# Antibody variants against 3-deoxy-D-manno-octulosonate 8-phosphate phosphatase

The target sequence, from the Cystobacterineae enzyme: MNQDLESLKARVARLSVMIFDIDGTLTDGRIFWVPNSGWTQMYSVRDGMGIKRLQEVGIEVAAISGGDSLSAQMRMQSLGLRHVHFGSQDKVAHFEKLLGILNVSAENCGYMGDEVVDLPLLNAVGFSATVPEAPDEVRAQVHYVAQRAAGFGAAREVCEFILKHRTRSAPAT

The starting antibody Fv, with each chain numbered sequentially: VH: QVQLQESGPGLVKPSQTLSLTCSFSGFSQSAGAIIMGWIRQPSGKGLEWLAHILLDGEKKYNPSLKSRLTISKDTSKNQVSLKITSVTAADTAVYFCAHIEFYQLYFDYWGQGTLVTVSS VL: DIQMTQSTSSLSASVGDRVTITCRASQSVKNYLNWYQQKPGKAVKLLIYYAKVLQSGVPSRFSGSGSGTDYTLTISSLQQEDFATYFCQQTFNTPFTFGQGTKLEIK

In silico complex, binder last:
């Protein structure tokens, strides 16, 4: 269920971790074949900038993906993510391991995903977001639905929303 | 079983170029998905990170030696190499290669090290 | 550059002792802090990464703690094989830097 602005502000003010799905969230969901490299996708530099701005203010950025392509691995490394999990069949289990490693609670975490398989994790976090292309049942259950398209600035929009409404009293370093 | 082995010249004269090679095996990943770094330890001193090369080919160097260092990777031979130009006695050390975990960048496997002495 | 300081260069202890080794960073490293063990003639061994996560195959008597700038490695009951030199390392920013080391010796 989508929420009013004051409820959204309260949720993002508690965030210290933001977690992204990759396929269909950081990408537009399309794949193409590259001989000798396999199936690959395109990423937005605008989304990359949003992620780096979260990191600059001290928010840990992580990824949990069902996929496991080399191009996705290279992209996450290029963004400086330190907590990345690929090939996940149980995203909630990997999320719970991450909570233990980071010593945070679920309400301090956000997650952005795009499919029905993401719903268990979307419902477990303190702040959930999706893309406009997501199925109706996903869009109906998250806190924030991006207006920008997946792979064309949706993740950046969510990052900017978090940056605008966090309640830190001192500059992040 | 993961194995790392450094090789180097043992003795190098001042002003020459020191060349080191790290051969690695036993990783389940292909050589193109392996990050190796170089670390040295002068006698009686601590460890000093020198360089590594990321999967996209970006090279990272310790700025205190950057102009003298060149790191390279040969995936067909499962090797990472380091060159240090214009060596002095201060470059006398045991040189290690180590595997660097992809994301958190901790050094989980190390070679035994190879001693390089810079002496006239 | 982030400087890593291990204020104690040498410790003497007996088998069975609880030992703590400290490491201080010149600025916060946000738990990107690793601990290594070095013995003569042996490869350097990773013990702890991300301040407190035990590496696979490392005995549970080793633990890490701390945050920000101050970190500690603890050996809860010292064994004969634990006499070695211990280094901390930050991997928060390049250049990656190590502490000077703490040598643990038999009393």
């Amino acid at each position: 269920m989508n929420q009013d602005l004051e409820s959204l502000k309260a949720r993002v003010a508690r965030l210290s971790v933001m977690i992204f799905d990759i396929d269909g969230t950081l990408t537009d969901g399309r794949i193409f074949w590259v001989p000798n490299s396999g199936w690959t996708q395109m990423y937005s530099v605008r989304d990359g900038m949003g992620i780096k701005r979260l990191q600059e203010v001290g928010i840990e950025v992580a990824a949990i993906s069902g996929g496991d392509s080399l191009s996705a691995q290279m992209r996450m490394q290029s963004l400086g993510l330190r907590h990345v999990h690929f090939g996940s069949q149980d995203k909630v289990a990997h999320f719970e391991k991450l909570l233990g490693i980071l010593n945070v609670s679920a309400e301090n975490c956000g997650y952005m995903g795009d499919e029905v398989v993401d719903l268990p994790l979307l419902n477990a976090v303190g702040f959930s977001a999706t893309v406009p292309e997501a199925p109706d049942e996903v869009r109906a259950q998250v806190h924030y639905v991006a207006q920008r398209a997946a792979g064309f600035g949706a993740a950046r929009e969510v990052c900017e929303f978090i940056l605008k409404h966090r309640t830190r009293s001192a500059p992040a370093t | 079983q993961v194995q790392l082995q450094e090789s180097g010249p043992g003795l190098v004269k001042p002003s020459q170029t020191l060349s080191l090679t790290c051969s690695f095996s036993g990783f389940s990943q292909s050589a193109g998905a392996i990050i190796m770094g170089w670390i040295r330890q002068p006698s009686g001193k601590g460890l000093e990170w020198l360089a590594h090369i990321l999967l996209d080919g970006e090279k990272k160097y310790n700025p205190s030696l950057k102009s003298r260092l060149t790191i390279s990777k040969d995936t067909s031979k499962n090797q990472v190499s380091l060159k240090i130009t214009s060596v002095t006695a201060a470059d006398t050390a045991v040189y290690f290669c180590a595997h660097i975990e992809f994301y958190q960048l901790y050094f989980d496997y190390w070679g035994q090290g190879t001693l390089v002495t810079v002496s006239s | 550059d982030i400087q890593m300081t291990q204020s104690t260069s040498s410790l003497s202890a007996s088998v069975g002792d609880r030992v703590t080794i400290t490491c201080r960073a010149s600025q916060s490293v946000k738990n990107y802090l690793n601990w290594y063990q070095q013995k003569p003639g042996k490869a350097v061994k990773l013990l702890i990464y991300y301040a407190k996560v035990l590496q696979s195959g490392v005995p549970s008597r080793f633990s890490g703690s701390g945050s920000g700038t101050d970190y500690t490695l603890t050996i809860s009951s010292l064994q004969q094989e634990d006499f070695a030199t211990y280094f901390c390392q930050q991997t928060f920013n390049t250049p990656f830097t190590f502490g000077q080391g703490t040598k643990l010796e038999i009393k």

All structures and binding outcomes here are computed rather than measured.

## Heavy Tyr103→Trp

Heavy Tyr103, in CDR-H3, hydrogen-bonds to the backbone of target Gln73 and rests against target Met76, Gln77, Arg82, Val84 and Phe86. Would you expect tryptophan here to destabilise the complex?

Yes, the complex is predicted to be much less stable, so the starting design remains the incumbent, our best so far. No reliable binding pose emerges. The double ring is probably too bulky for such a closely surrounded position.

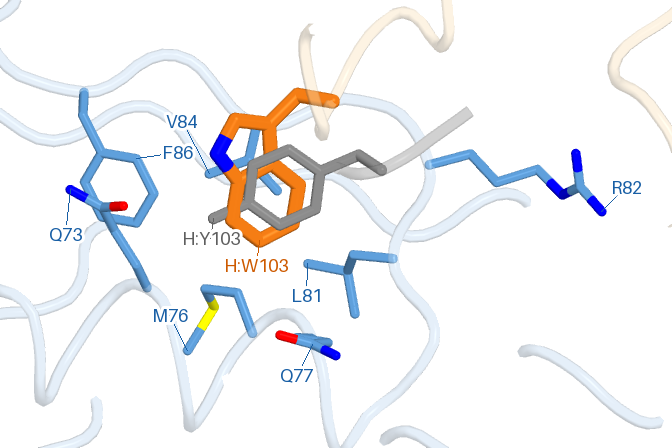
Heavy Tyr103→Trp among target Gln73, Met76, Val84 and Phe86, with the old side chain gray, the new one orange and target residues blue. These views use one predicted model apiece and draw its polar contacts as dashes; the text follows the consensus of the predictions, so the two can differ.

## Light Lys30→Gln and Phe92→Glu

Light Lys30, in CDR-L1, grazes target Gly58, while light Phe92, in CDR-L3, just reaches target Arg82. Would you keep a design with glutamine and glutamate in their places, or drop it?

Drop it; predicted binding suffers badly, and the antibody has no clear placement. Such faint contacts hardly explain the loss. Both mutations make the binder more negative, which may matter, but their effects cannot be separated.

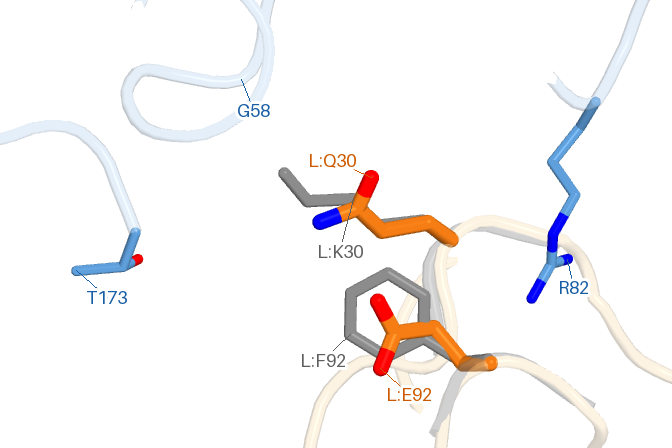
Light Lys30→Gln and Phe92→Glu, overlaid on the incumbent's pose near target Gly58, Arg82 and Thr173.

## Heavy Leu55→Asp and Tyr103→His

Heavy Leu55, in CDR-H2, lies against target Met74, and heavy Tyr103 fills the patch around target Met76, Val84 and Phe86. True or false: swapping them for aspartate and histidine would favor binding.

False; the pair is predicted to disfavor binding strongly, and the incumbent stays. The model cannot settle on a complex. A charge beside methionine and a smaller, more polar ring could each weaken hydrophobic packing.

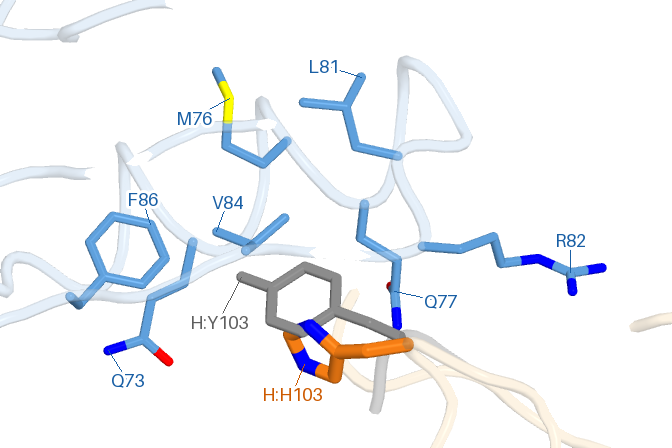
Heavy Tyr103→His, superimposed on the incumbent's pose among target Gln73, Met76, Val84 and Phe86.

## Light Phe92→Tyr

Light Phe92 makes only glancing contact with target Arg82. Is binding preserved, improved or reduced when it becomes tyrosine?

Preserved, by the prediction, so the incumbent is unchanged. Tyrosine brushes the same arginine just as lightly, suggesting that its added hydroxyl finds nothing useful to do at this edge of the interface.

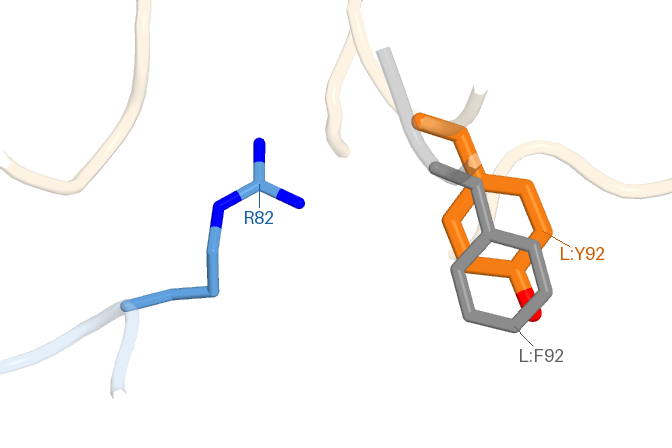
Light Phe92→Tyr beside target Arg82.

## Heavy Gln104→Asn

Heavy Gln104, in CDR-H3, leans on target Arg82. What happens to binding if we shorten it to asparagine?

Predicted binding gets much weaker, and glutamine stays. There is no trustworthy pose to inspect, but asparagine carries the same amide on a side chain one carbon shorter, so reach or geometry probably matters here.

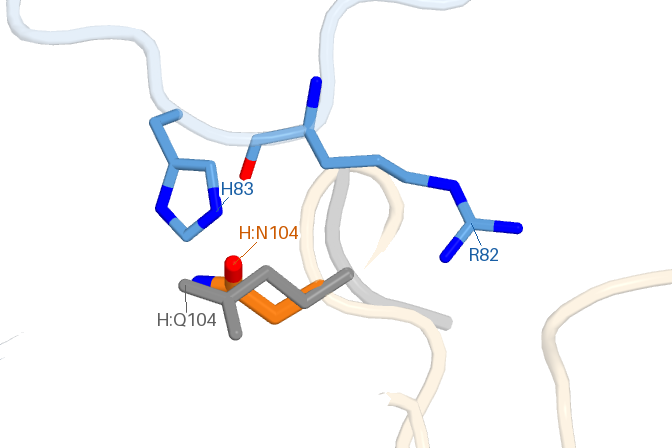
Heavy Gln104→Asn, placed on the incumbent's pose beside target Arg82 and His83.

## Heavy Leu55→Met

This design replaces heavy Leu55, the neighbor of target Met74, with methionine. Would you expect that to destabilise the complex?

Yes, the complex is likely destabilised, and severely, so leucine is retained. No convincing bound arrangement appears. Both residues are hydrophobic, which suggests that leucine's compact, branched shape supplies a fit that the longer, more flexible methionine cannot.

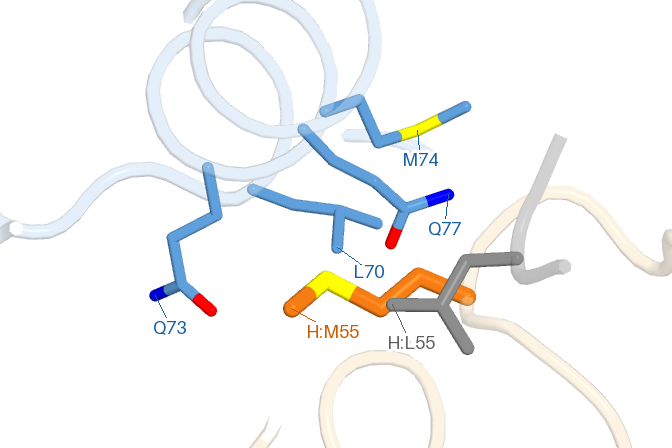
Heavy Leu55→Met near target Leu70, Gln73, Met74 and Gln77.

## Heavy Gly32→Pro and light Phe92→Asn

Heavy Gly32, in CDR-H1, has no consistent contact with the target, and light Phe92 skims target Arg82. Would you keep or drop a design with proline and asparagine at these positions?

Keep it; predicted binding improves, and both mutations enter the new incumbent. Proline likewise lacks a steady contact and asparagine still only skims the arginine, so their contacts don't explain the gain. Proline may stiffen its loop in a useful shape, although neither mutation can be credited alone.

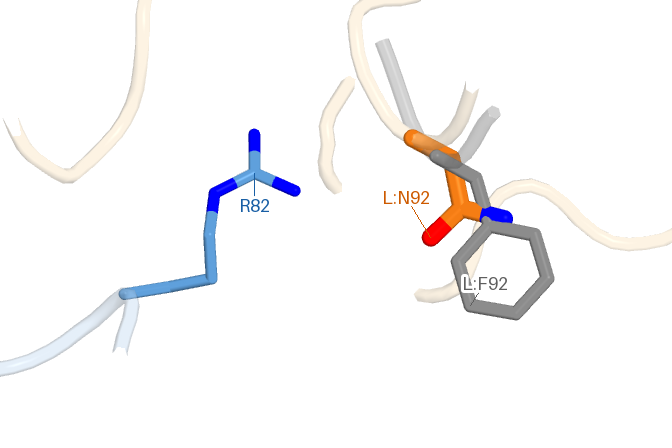
Light Phe92→Asn next to target Arg82.

## Light Tyr32→Arg and Thr91→Trp

Light Tyr32, in CDR-L1, hydrogen-bonds to target Glu60 and His83 and lies against target Arg82. Light Thr91, in CDR-L3, hydrogen-bonds to that arginine through both backbone and side chain. True or false: replacing the tyrosine with arginine and the threonine with tryptophan would favor binding.

False; modelled binding is far worse, with no dependable pose, and the incumbent holds. A new positive charge could repel target Arg82, and tryptophan could crowd it. Either or both may be responsible.

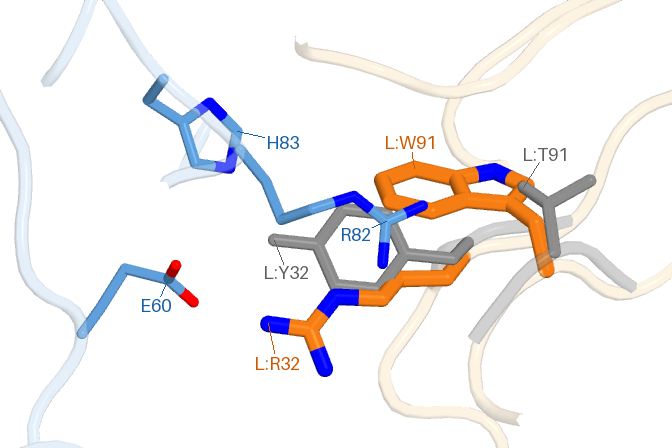
Light Tyr32→Arg and Thr91→Trp, overlaid on the incumbent's pose with target Glu60, Arg82 and His83.

## Heavy Leu55→His

In the incumbent, heavy Leu55 touches target Met74 and Gln77, and its backbone hydrogen-bonds to the latter. Is binding preserved, improved or reduced with histidine here?

Sharply reduced, the prediction says, so leucine stays. The antibody's placement becomes uncertain. A flat, polar ring seems a poor substitute for a branched hydrocarbon against this target helix.

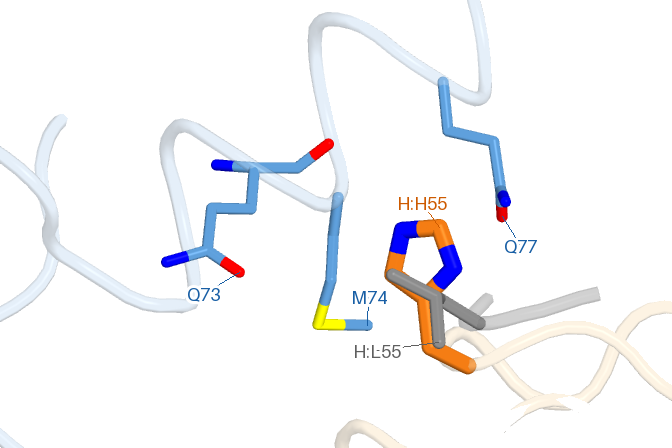
Heavy Leu55→His, set on the incumbent's pose beside target Gln73, Met74 and Gln77.

## Light Tyr32→Asn

Light Tyr32 spans three target residues: Glu60, Arg82 and His83. What happens to binding if we go with asparagine instead?

Computed binding gets far weaker, no well-defined complex forms, and the mutation is discarded. Asparagine can make hydrogen bonds, but it is probably too short to reach the same partners, and it offers no ring for the target arginine to lie against.

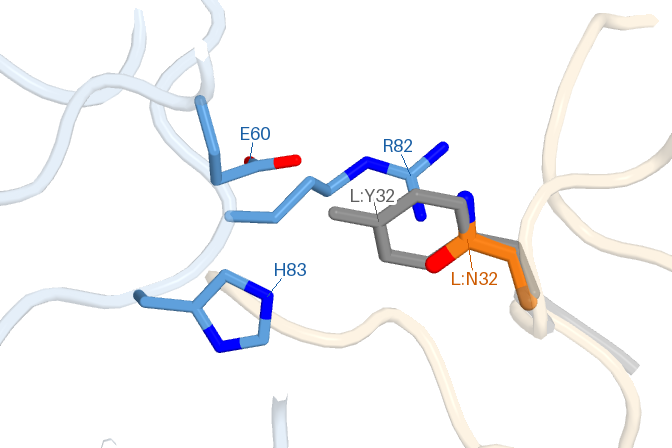
Light Tyr32→Asn with target Glu60, Arg82 and His83.

## Heavy Leu54→Gly

Heavy Leu54, in CDR-H2, only brushes target Gln77 in the incumbent. Would you expect trimming it to glycine to destabilise the complex?

No, predicted stability stays about the same, and the incumbent keeps its place. Glycine makes no lasting contact, and the backbone hydrogen bonds from heavy Leu55 and Phe102 to target Gln77 disappear. The leucine side chain appears dispensable, though the contacts don't explain why losing those bonds costs so little.

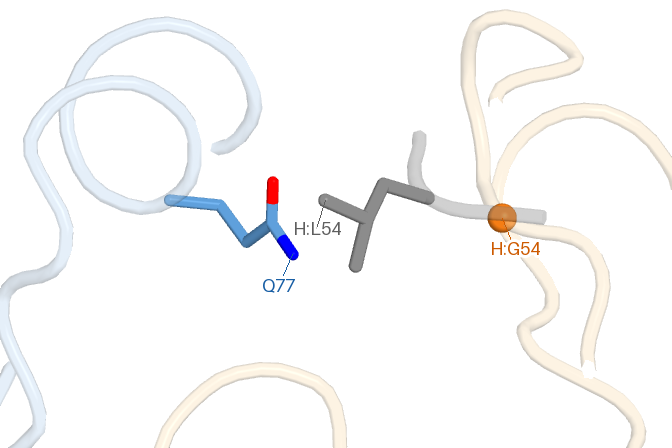
Heavy Leu54→Gly beside target Gln77.

## Light Tyr50→Gln and Lys52→Asn

In CDR-L2, light Tyr50 sits against target His83, Ile101 and Leu102, while light Lys52 lightly touches target Gly100, Ile101 and Asn103. Would you keep or drop the design with glutamine and asparagine there?

Drop it; binding is expected to suffer greatly, and no credible pose is found. Losing the aromatic cover over two hydrophobic target side chains is a plausible cause, but the lysine mutation may contribute too.

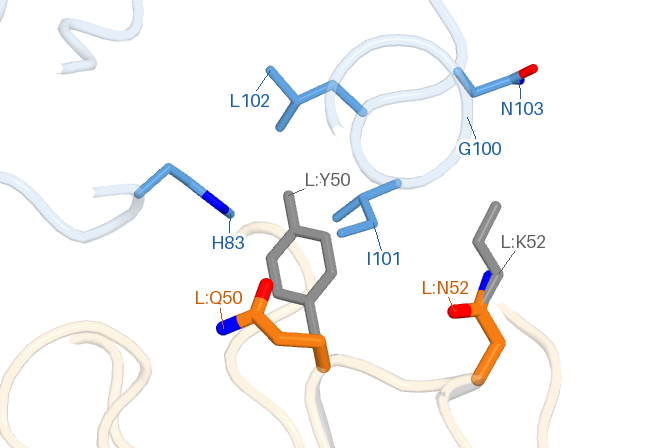
Light Tyr50→Gln and Lys52→Asn, superimposed on the incumbent's pose near target His83, Gly100, Ile101 and Leu102.

## Heavy Gln104→Leu

Heavy Gln104 now hydrogen-bonds through its backbone to target Arg82. True or false: relative to the incumbent, leucine here would favor binding.

False; it is predicted to disfavor binding heavily, leaving the pose unresolved, and glutamine remains. Leucine has the same backbone, so the side chain evidently matters. Since asparagine also fails, the position seems to need both length and a polar tip.

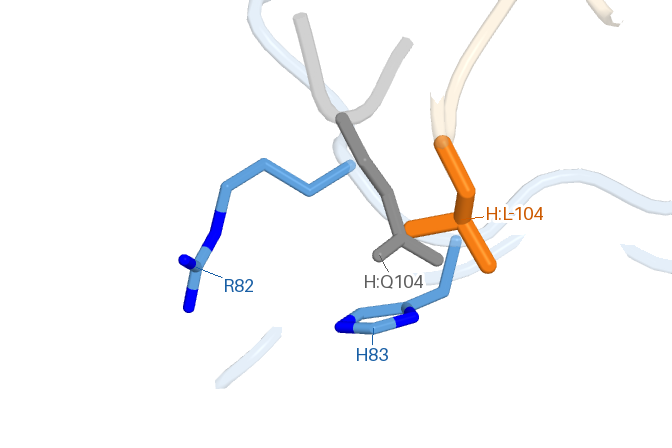
Heavy Gln104→Leu near target Arg82 and His83.

## Heavy Tyr103→Phe

Heavy Tyr103 nestles among target Met76, Gln77, Arg82, Val84 and Phe86. Its hydroxyl bonds to the backbone of target Gln73, and its own backbone bonds to target Arg82. Is binding preserved, improved or reduced when phenylalanine removes the hydroxyl?

Improved, according to the prediction, making this the new incumbent. The ring keeps its neighbors, the backbone bond survives, and packing replaces the hydrogen bond to target Gln73. Next door, heavy Gln104 gains hydrogen bonds to target His83 and the backbone of target Arg82. Without the hydroxyl, the ring may seat better and bring the loop with it.

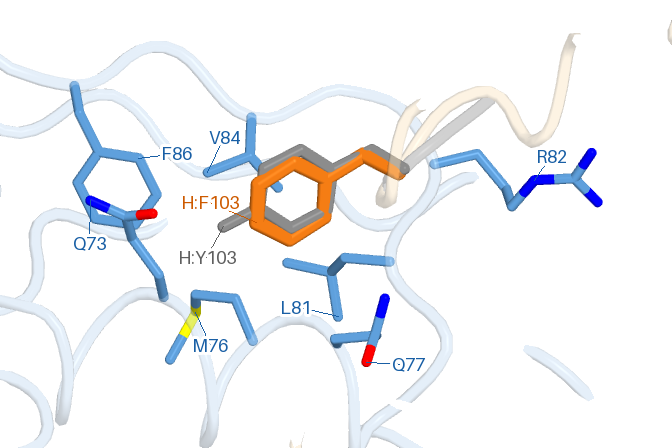
Heavy Tyr103→Phe among target Gln73, Met76, Arg82, Val84 and Phe86.

## Heavy Phe102→Pro

Heavy Phe102, in CDR-H3, rests on target Gln73 and Gln77 and makes a backbone hydrogen bond to the latter. What happens to binding if we go with proline?

Predicted binding improves greatly, and this design becomes the incumbent. Proline gives up the aromatic packing but keeps the backbone bond, while heavy Leu55 gains contact with target Gln73. Because proline restricts backbone rotation, it may hold CDR-H3 in its binding shape. Its smaller size may also let CDR-H2 approach the target helix.

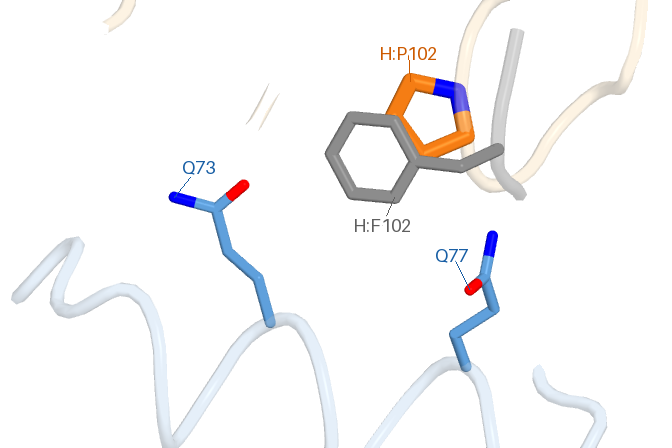
Heavy Phe102→Pro beside target Gln73 and Gln77.

## Heavy Pro102→Tyr and light Thr91→Glu

Heavy Pro102 holds target Gln77 through its backbone, and light Thr91 hydrogen-bonds to target Arg82. Would you expect tyrosine and glutamate in their places to destabilise the complex?

Yes, the modelled complex is much less stable, and neither mutation is kept. Both backbone bonds persist, tyrosine meets target Gln73, and glutamate forms a salt bridge with target Arg82. However, heavy Gln104 loses its bonds to target His83 and the Arg82 backbone, and heavy Leu105 loses contact with that arginine. Those losses, perhaps along with a looser loop, appear to outweigh the salt bridge.

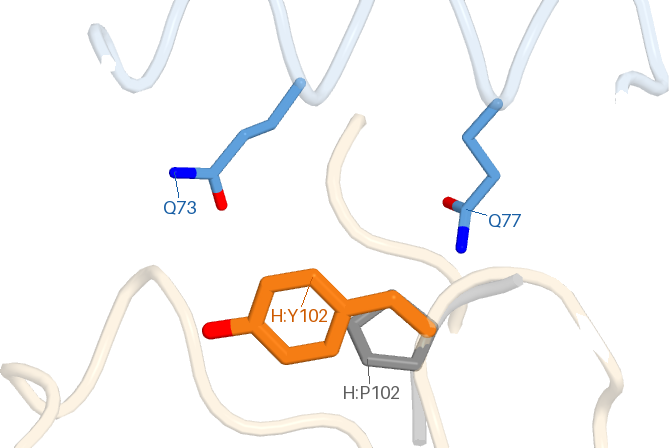
Heavy Pro102→Tyr next to target Gln73 and Gln77.

## Heavy Pro32→Val and Phe103→Gln

Heavy Pro32 now just reaches target Leu70, while heavy Phe103 contacts target Gln73, Met76, Gln77, Arg82, Val84 and Phe86. Would you keep or drop a design with valine and glutamine here?

Drop it; predicted binding suffers. Valine sits more firmly on target Leu70. Glutamine hydrogen-bonds to the backbone of target Gln73 and keeps its own backbone bond to target Arg82, but packs only against target Gln77 and Val84. Reduced hydrophobic contact may explain the decline, though losing proline's rigidity could also count.

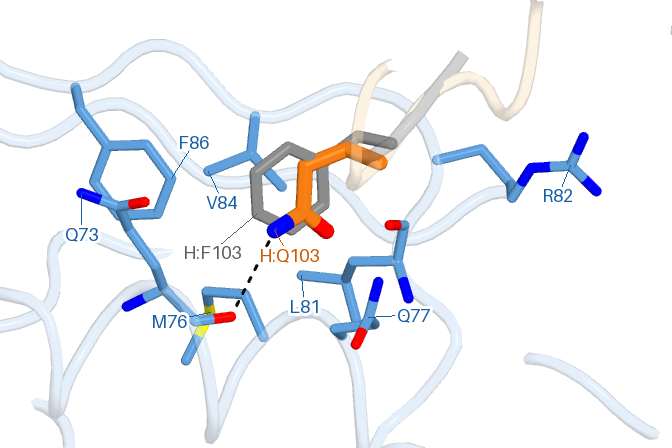
Heavy Phe103→Gln among target Gln73, Met76, Gln77, Val84 and Phe86.

## Heavy Gly32→Pro, Phe102→Pro and Tyr103→Phe with light Phe92→Asn

The best design carries these four mutations. It is predicted to bind far better than the start, with a confidently modelled interface.

Its sequence is: VH: QVQLQESGPGLVKPSQTLSLTCSFSGFSQSAPAIIMGWIRQPSGKGLEWLAHILLDGEKKYNPSLKSRLTISKDTSKNQVSLKITSVTAADTAVYFCAHIEPFQLYFDYWGQGTLVTVSS VL: DIQMTQSTSSLSASVGDRVTITCRASQSVKNYLNWYQQKPGKAVKLLIYYAKVLQSGVPSRFSGSGSGTDYTLTISSLQQEDFATYFCQQTNNTPFTFGQGTKLEIK

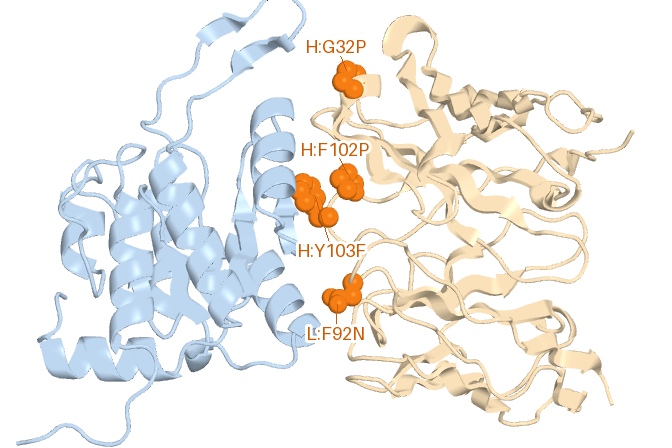
The whole final complex, with the target pale blue, the binder pale orange and side chains that differ from the start as orange spheres.

## What this target wants from a binder

The predictions favor an interface centered on CDR-H3. Heavy position 102 does best with proline, whose backbone bonds to target Gln77. Heavy 103 prefers a plain phenyl ring against target Met76, Val84 and Phe86, and heavy 104 favors glutamine's long, polar side chain beside target Arg82 and His83. In CDR-H2, heavy 55 favors leucine against the helix bearing target Gln73, Met74 and Gln77.

On the light chain, the favored design keeps Tyr32 for target Glu60, Arg82 and His83. It also keeps light Thr91 at target Arg82, and light Tyr50 and Lys52 around target Ile101, although these three change only in paired mutations. Heavy Pro32 and light Asn92 are likewise supported only as a pair.

The predictions argue against enlarging the ring at heavy 103, shortening heavy 104 or making it hydrophobic, and replacing heavy Leu55 or light Tyr32. They also caution against adding a hydrogen bond or salt bridge at the expense of the surrounding fit.